Designing a minibinder against a ribosomal protein L7/L12 C-terminal domain

The surface this binder covers is a mostly helical patch of nonpolar side chains bordered by lysines and arginines. It belongs to a ribosomal protein L7/L12 C-terminal domain-containing protein from Chloroflexota. Every structure and binding outcome here is computed, and none comes from measurement.

Target sequence: MPAPQSLSCPNCNAALDYAGEQSVIRCEYCGSSVVVPESVRPTAPKPDPLVSDPTLSEVAALFRAGKRVQATILYREITGAGLKEAKLALDRFAAGEPLRRPNRMGG

Starting binder, 88 residues: SDEVVDKLADKVMKRVEKVVDEDPDADEEKKFKVFKKALKDALDEIADSAGSEDDRKELVEKFLDEMSDFFDFIGLLSIFKRVVKELM

Structure prediction before any mutation:
């Protein structure tokens, strides 16, 4: 196996040479265009298993890095939440619960 | 009045960010000075914009309650209480 992030052509199953820049490459064996999944790109964001809402992924990353002030600011900017709601969401996230937007009262 | 409090809270949080998240080596006295300046400026804006003494008092109470929750959340409530005691 040439690399841990190997890519295979979905048409012919050939191992493909990937340079890490292209979003689409051409299979040299069958000529098919192959979309490179973001999971094999070196710059692809790493999903947090407690974050299902992708708009909150940066909030989670900031909080995990210990940047509570930045996480709080960004959470409120994205969600429109008050400080109490932001604190509650991030405290629950710290306790192992999923990071969520604020409660819906009318929902 | 809630939009005034939220706007001022955001201004304070952005200034606090610079000495908490962006400068992890800041000691407590540096944090105190930054928090004091940020909170003083916000309280001065309330004083300048309030239409009455009762209005000012209500805005100050709401603002300080919201800031108390914030500083408690980031683990710096003791410095916040020190600042409020000096400003009030």
């Amino acid at each position: 196996m040439p690399a841990p992030q190997s890519l295979s052509c979905p048409n012919c199953n050939a191992a493909l040479d990937y340079a890490g820049e292209q979003s689409v490459i051409r299979c040299e064996y069958c000529g098919s265009s192959v979309v490179v999944p973001e999971s094999v790109r070196p710059t692809a964001p790493k999903p947090d298993p407690l974050v299902s809402d992708p708009t909150l992924s940066e909030v989670a990353a900031l909080f995990r890095a210990g940047k509570r002030v930045q996480a709080t600011i960004l959470y409120r900017e994205i969600t429109g939440a008050g400080l109490k709601e932001a604190k509650l969401a991030l405290d629950r996230f710290a306790a192992g619960e999923p990071l969520r937007r604020p409660n819906r009262m009318g929902g | 009045s809630d939009e005034v409090v939220d706007k001022l809270a955001d201004k304070v949080m952005k200034r606090v960010e610079k000495v908490v998240d962006e400068d992890p080596d800041a000691d407590e006295e540096k944090k105190f000075k930054v928090f004091k300046k940020a909170l003083k400026d916000a309280l001065d804006e309330i004083a300048d914009s309030a239409g009455s003494e009762d209005d000012r008092k209500e805005l100050v109470e709401k603002f300080l309650d919201e800031m108390s929750d914030f500083f408690d959340f980031i683990g710096l409530l003791s410095i916040f209480k020190r600042v409020v005691k000096e400003l009030m």

Binder helix 1 runs past the target's V69, Q70, I73 and R76, while helix 3 meets its R68, V69, L83, K87 and L90. Each trial edits the best design so far, the incumbent, and is compared with it.

Trial 1 puts F73→K in helix 3, a probable large impairment of binding. The binder's F73 lies against target K87, L90 and D91, and its backbone hydrogen-bonds to target R68. With lysine, no reliable pose emerges, plausibly because a positive charge replaces a nonpolar ring among basic neighbors.

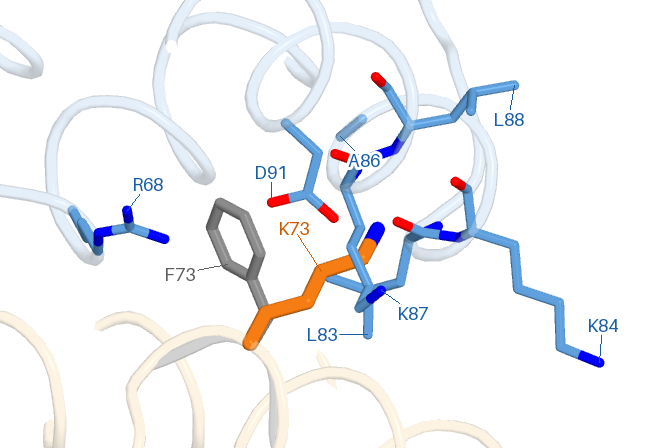
F73→K (old side chain gray, new orange) is overlaid on the incumbent's pose, with target residues including R68, K87 and D91 in blue. The close-ups each come from a single predicted structure, whose polar contacts are dashed; some don't hold up in repeat predictions, and the text doesn't count them.

Trial 2 evaluates M13→S/F73→S, and the predicted call is strongly unfavorable. The binder's M13, in helix 1, rests on target I73, R76 and L83. Two small polar serines likely strip nonpolar packing from both helices, and the complex cannot be modelled with confidence. Their separate costs are unknown.

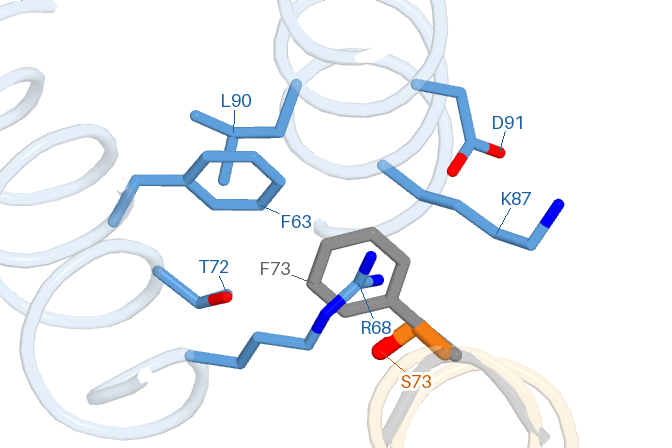
F73→S is overlaid on the incumbent's pose near target F63, R68, K87 and L90.

In trial 3, F73→Y is predicted to make a weaker binder, and again the pose is uncertain. Tyrosine only adds a hydroxyl to the ring, so the site beside target L90 may lack room or a hydrogen-bond partner for it.

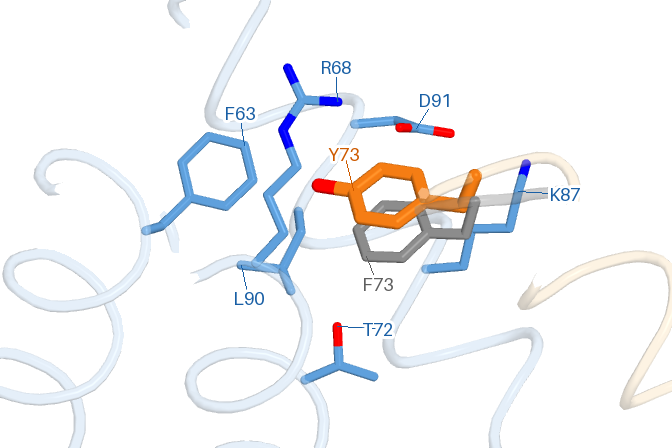
F73→Y is shown with target F63, R68, K87 and L90.

With D6→N in trial 4, recognition of the target is expected to continue essentially unaltered. A salt bridge from helix 1 to target R76 becomes a hydrogen bond, suggesting that the charge is dispensable here. The starting design remains the incumbent.

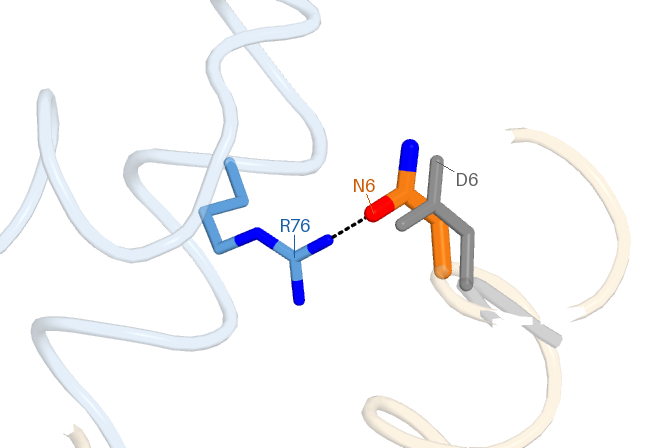
D6→N is shown with target R76.

Trial 5, E17→L/E66→D, is a probable improvement in binding. In helix 1, leucine gives up glutamate's hydrogen bond to target Q70 but still packs against V69, Q70 and I73, a largely nonpolar spot that should suit it. In helix 3, the shorter aspartate loses the salt bridge to target R76 and only grazes L83 and K84. Neither edit can take sole credit, and both enter the incumbent.

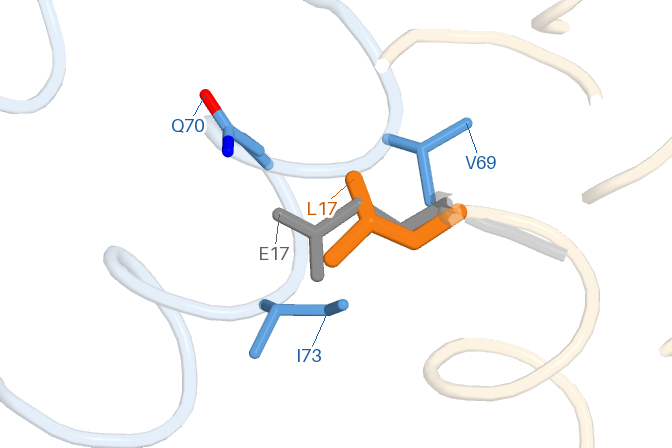
E17→L is shown with target V69, Q70 and I73.

For trial 6, M13→Q/F73→M/I74→L, the computed call is strongly unfavorable. No dependable pose is found. Glutamine brings a polar amide toward target I73 and L83, methionine replaces the ring beside L90, and leucine reshapes a helix 3 contact with V69. This trial alone cannot assign the blame.

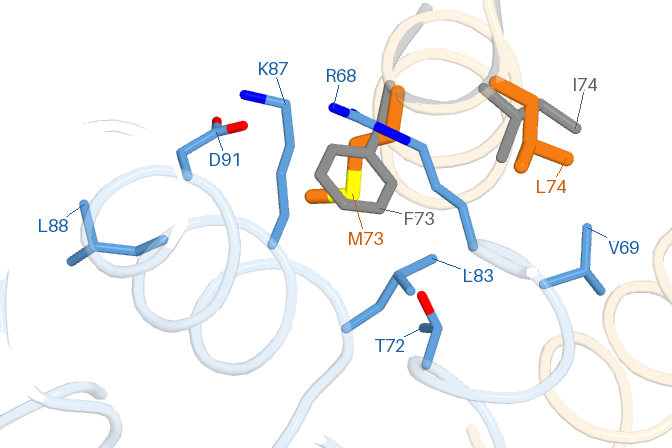
F73→M/I74→L is overlaid on the incumbent's pose near target R68, V69, L83 and K87.

Trial 7's D21→Q is predicted to bind far more weakly. The binder's D21, in helix 1, touches target K67 and hydrogen-bonds to the backbone of V69 and Q70. A short carboxylate is well suited to accepting bonds from backbone NH groups near the start of a helix. The longer, neutral glutamine probably cannot reproduce that fit, and no convincing pose remains.

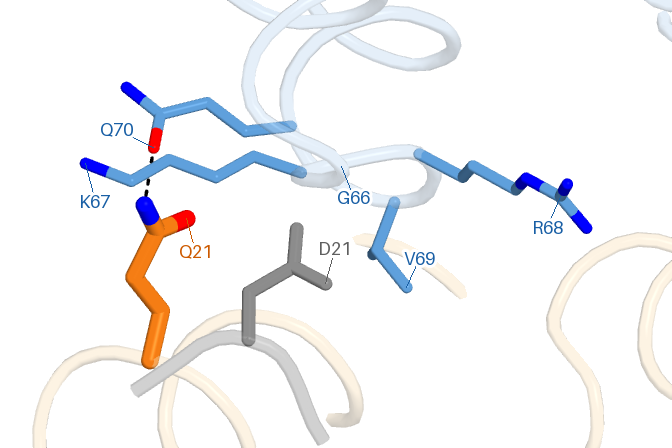
D21→Q is shown with target residues G66 through Q70.

With F73→M alone in trial 8, recognition is expected to improve. Methionine keeps the backbone bond to target R68 and the packing on K87 and L90, while trading the ring's contacts with F63 and D91 for T72. The binder's D72 also gains a salt bridge to target K87. A flexible nonpolar chain seems to fit better than a ring, and M73 joins the incumbent. Trial 6's loss therefore points to M13→Q, I74→L or the combination.

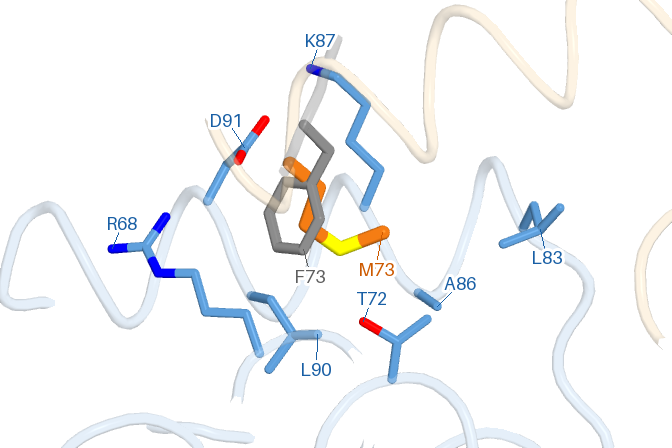
F73→M is shown with target R68, T72, K87 and L90.

Trial 9, L17→A, is a probable impairment of binding. Leucine now covers target V69 and Q70, but alanine reaches only V69, and the binder's D69 and D72 lose contact with target K87. Position 17 appears to need some bulk, so leucine stays.

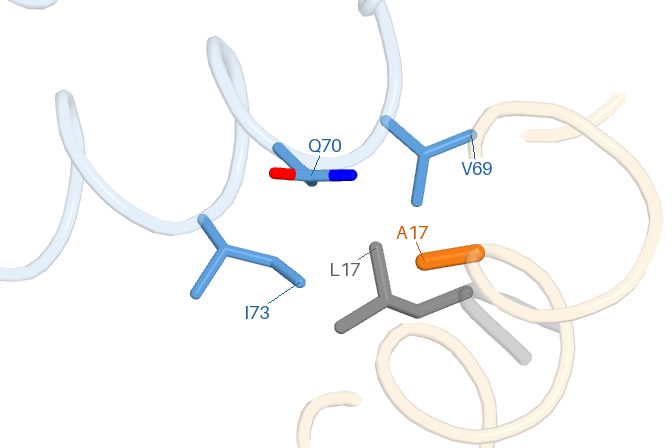
L17→A is shown with target V69, Q70 and I73.

Trial 10 evaluates D10→G/M13→L/V16→I, all in helix 1, and the predicted call is favorable. Glycine abandons a salt bridge to target R76. Leucine keeps methionine's contacts with target I73 and L83 and exchanges R76 for V69 and T72, while isoleucine packs against V69, which valine only brushed. The binder's D6 now touches target G82 and hydrogen-bonds to the backbone of L83, though binder D72 loses its salt bridge. Better nonpolar packing may outweigh the lost charge pairs. All three edits carry forward, their individual shares unresolved.

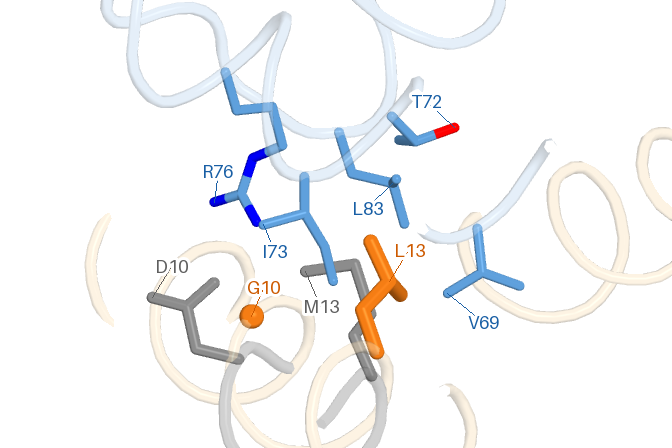
M13→L/D10→G is shown with target V69, T72, I73, R76 and L83.

In trial 11, K7→R is predicted to make an equally effective binder. This helix 1 position keeps its charge and has no lasting target contact either way. The binder's D21 drops a backbone hydrogen bond to target R68 at no apparent cost, and the incumbent stands.

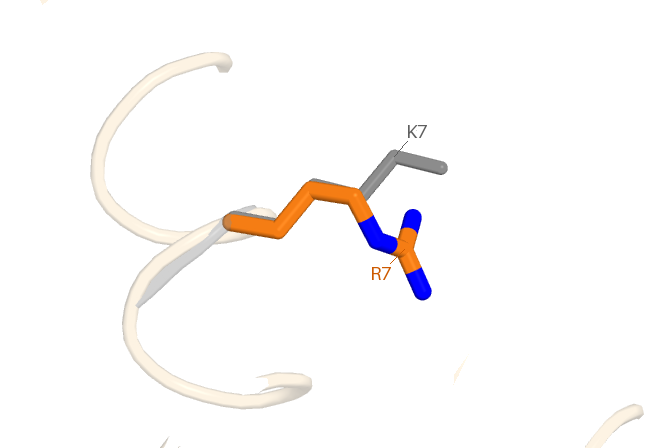
K7→R is shown with the old binder overlaid on the new pose and no target residue near enough to draw.

Should I16→W/F70→I/I74→T be made, as in trial 12, recognition is expected to deteriorate sharply. Tryptophan still touches target V69, and the more polar threonine touches V69 and R68. In helix 3, however, F70 spans target V69, T72 and L83, whereas isoleucine keeps only L83 and adds K87. The binder's L17 also leaves V69. Disrupted packing around that valine is a likely cause, though no single edit is isolated.

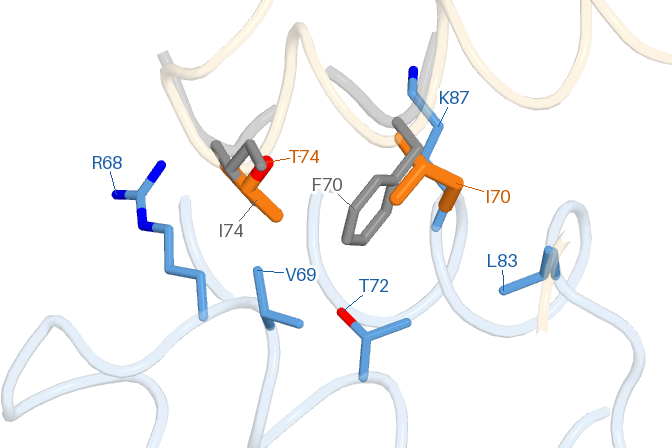
F70→I/I74→T is shown with target R68, V69, T72, L83 and K87.

Trial 13, D23→G/D66→E/D69→G, is a probable impairment of binding. Position 23 is in a loop with no stable target contact. In helix 3, glutamate reaches target K84, while glycine gives up most of aspartate's contact with K87. The binder's D21 also loses its bonds to the backbone of target R68 and V69, which may matter more. The incumbent is unchanged.

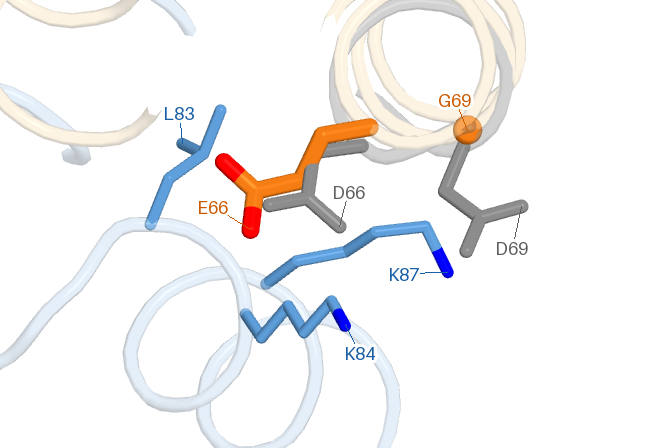
D66→E/D69→G is shown with target L83, K84 and K87.

For trial 14, G10→D/I16→R, the computed call is strongly unfavorable. Aspartate restores the salt bridge to target R76, and the binder's K14 gains one to target E77. But arginine loses isoleucine's packing on target V69, and the binder's D6 and A9 lose their contacts with target L83. The added charge pairs apparently cannot make up for this, although the two edits' effects are not separated.

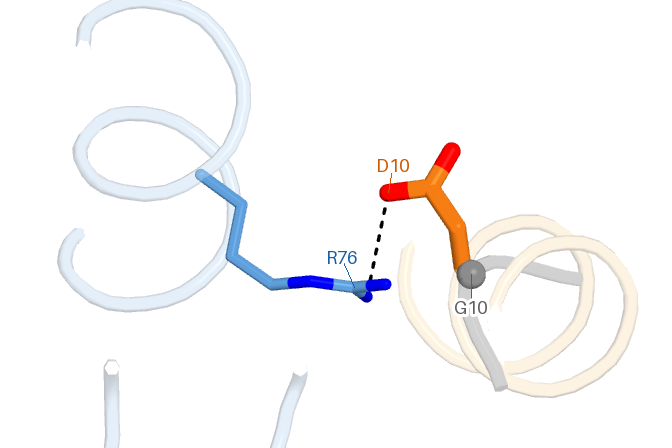
G10→D is shown with target R76.

Trial 15's V20→W, in helix 1, is predicted to bind much more weakly. Valine sits against target V69, whereas tryptophan finds no stable contact, and the binder's L13 comes away from target V69 and T72. The large ring probably cannot fit and disturbs the neighboring packing, so valine stays.

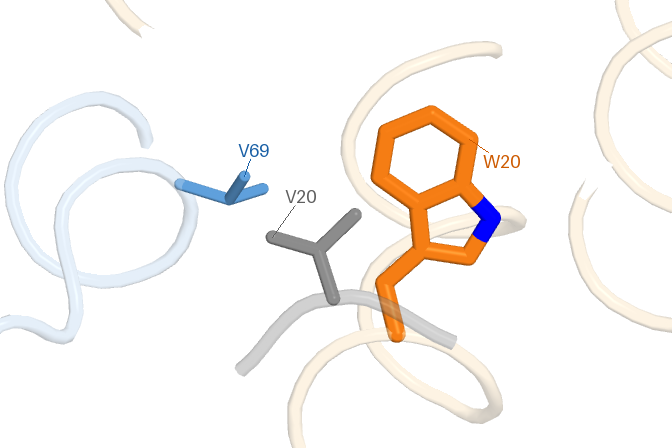
V20→W is shown with target V69.

With D69→G alone in trial 16, recognition is expected to improve. Contact with target K87 fades, and the binder's D21 loses its bond to the backbone of target R68, so the contacts do not explain the gain. G69 enters the incumbent, and trial 13's loss now points to D23→G, D66→E or the combination.

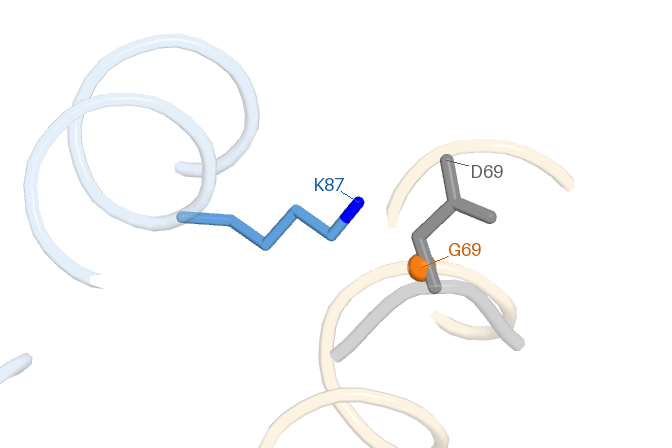
D69→G is shown with target K87.

Trial 17, K36→R/K37→R/D48→A, is a probable wash for binding. All three positions lie in helix 2 and make no persistent target contact before or after. The edits are not kept.

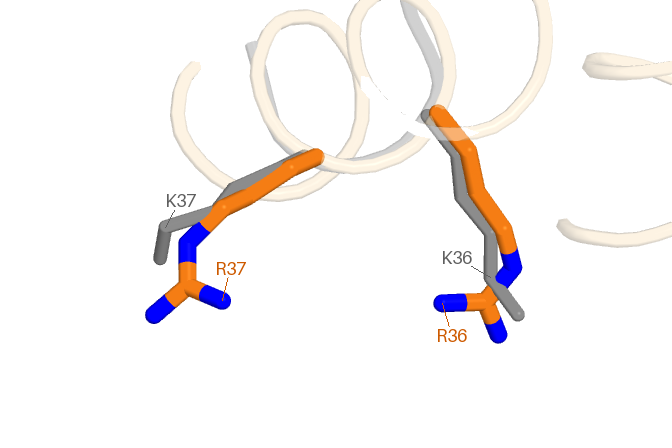
K36→R/K37→R is shown with no target residue near enough to draw.

The overall best is the design from trial 16, carrying D10→G/M13→L/V16→I/E17→L/E66→D/D69→G/F73→M. It has a confidently modelled interface and is predicted to bind far better than the start.

Final sequence: SDEVVDKLAGKVLKRILKVVDEDPDADEEKKFKVFKKALKDALDEIADSAGSEDDRKELVEKFLDDMSGFFDMIGLLSIFKRVVKELM

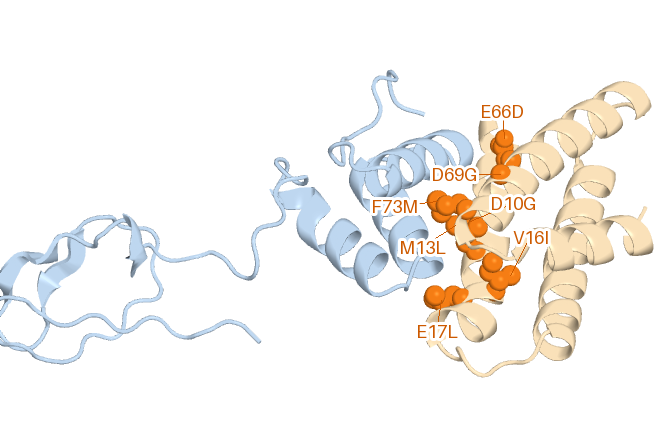
The final complex shows the target in pale blue, the binder in pale orange and the side chains that differ from the start as orange spheres.

For this target, the predictions favor a close nonpolar fit around its V69, extending to T72, I73 and L83. The binder supplies this with aliphatic side chains at L13, I16, L17, V20 and I74, together with the ring of F70 and a small contact from A9. At binder position 73, facing target K87 and L90, they favor methionine over phenylalanine, and both over tyrosine or lysine. The key polar contact appears to be the short carboxylate of binder D21 against the backbone of target V69 and Q70, with binder D6 meeting the backbone of L83 at the other end. Glycine is preferred to aspartate at binder position 69, for unclear reasons.

The predictions argue against shrinking binder position 17 to alanine, crowding position 20 with tryptophan or replacing D21 with glutamine. Polar or charged side chains at 13, 16 and 74 also look risky, though they appear only in combined edits. Salt bridges to target R76 seem dispensable, and not worth pursuing at the expense of nonpolar packing.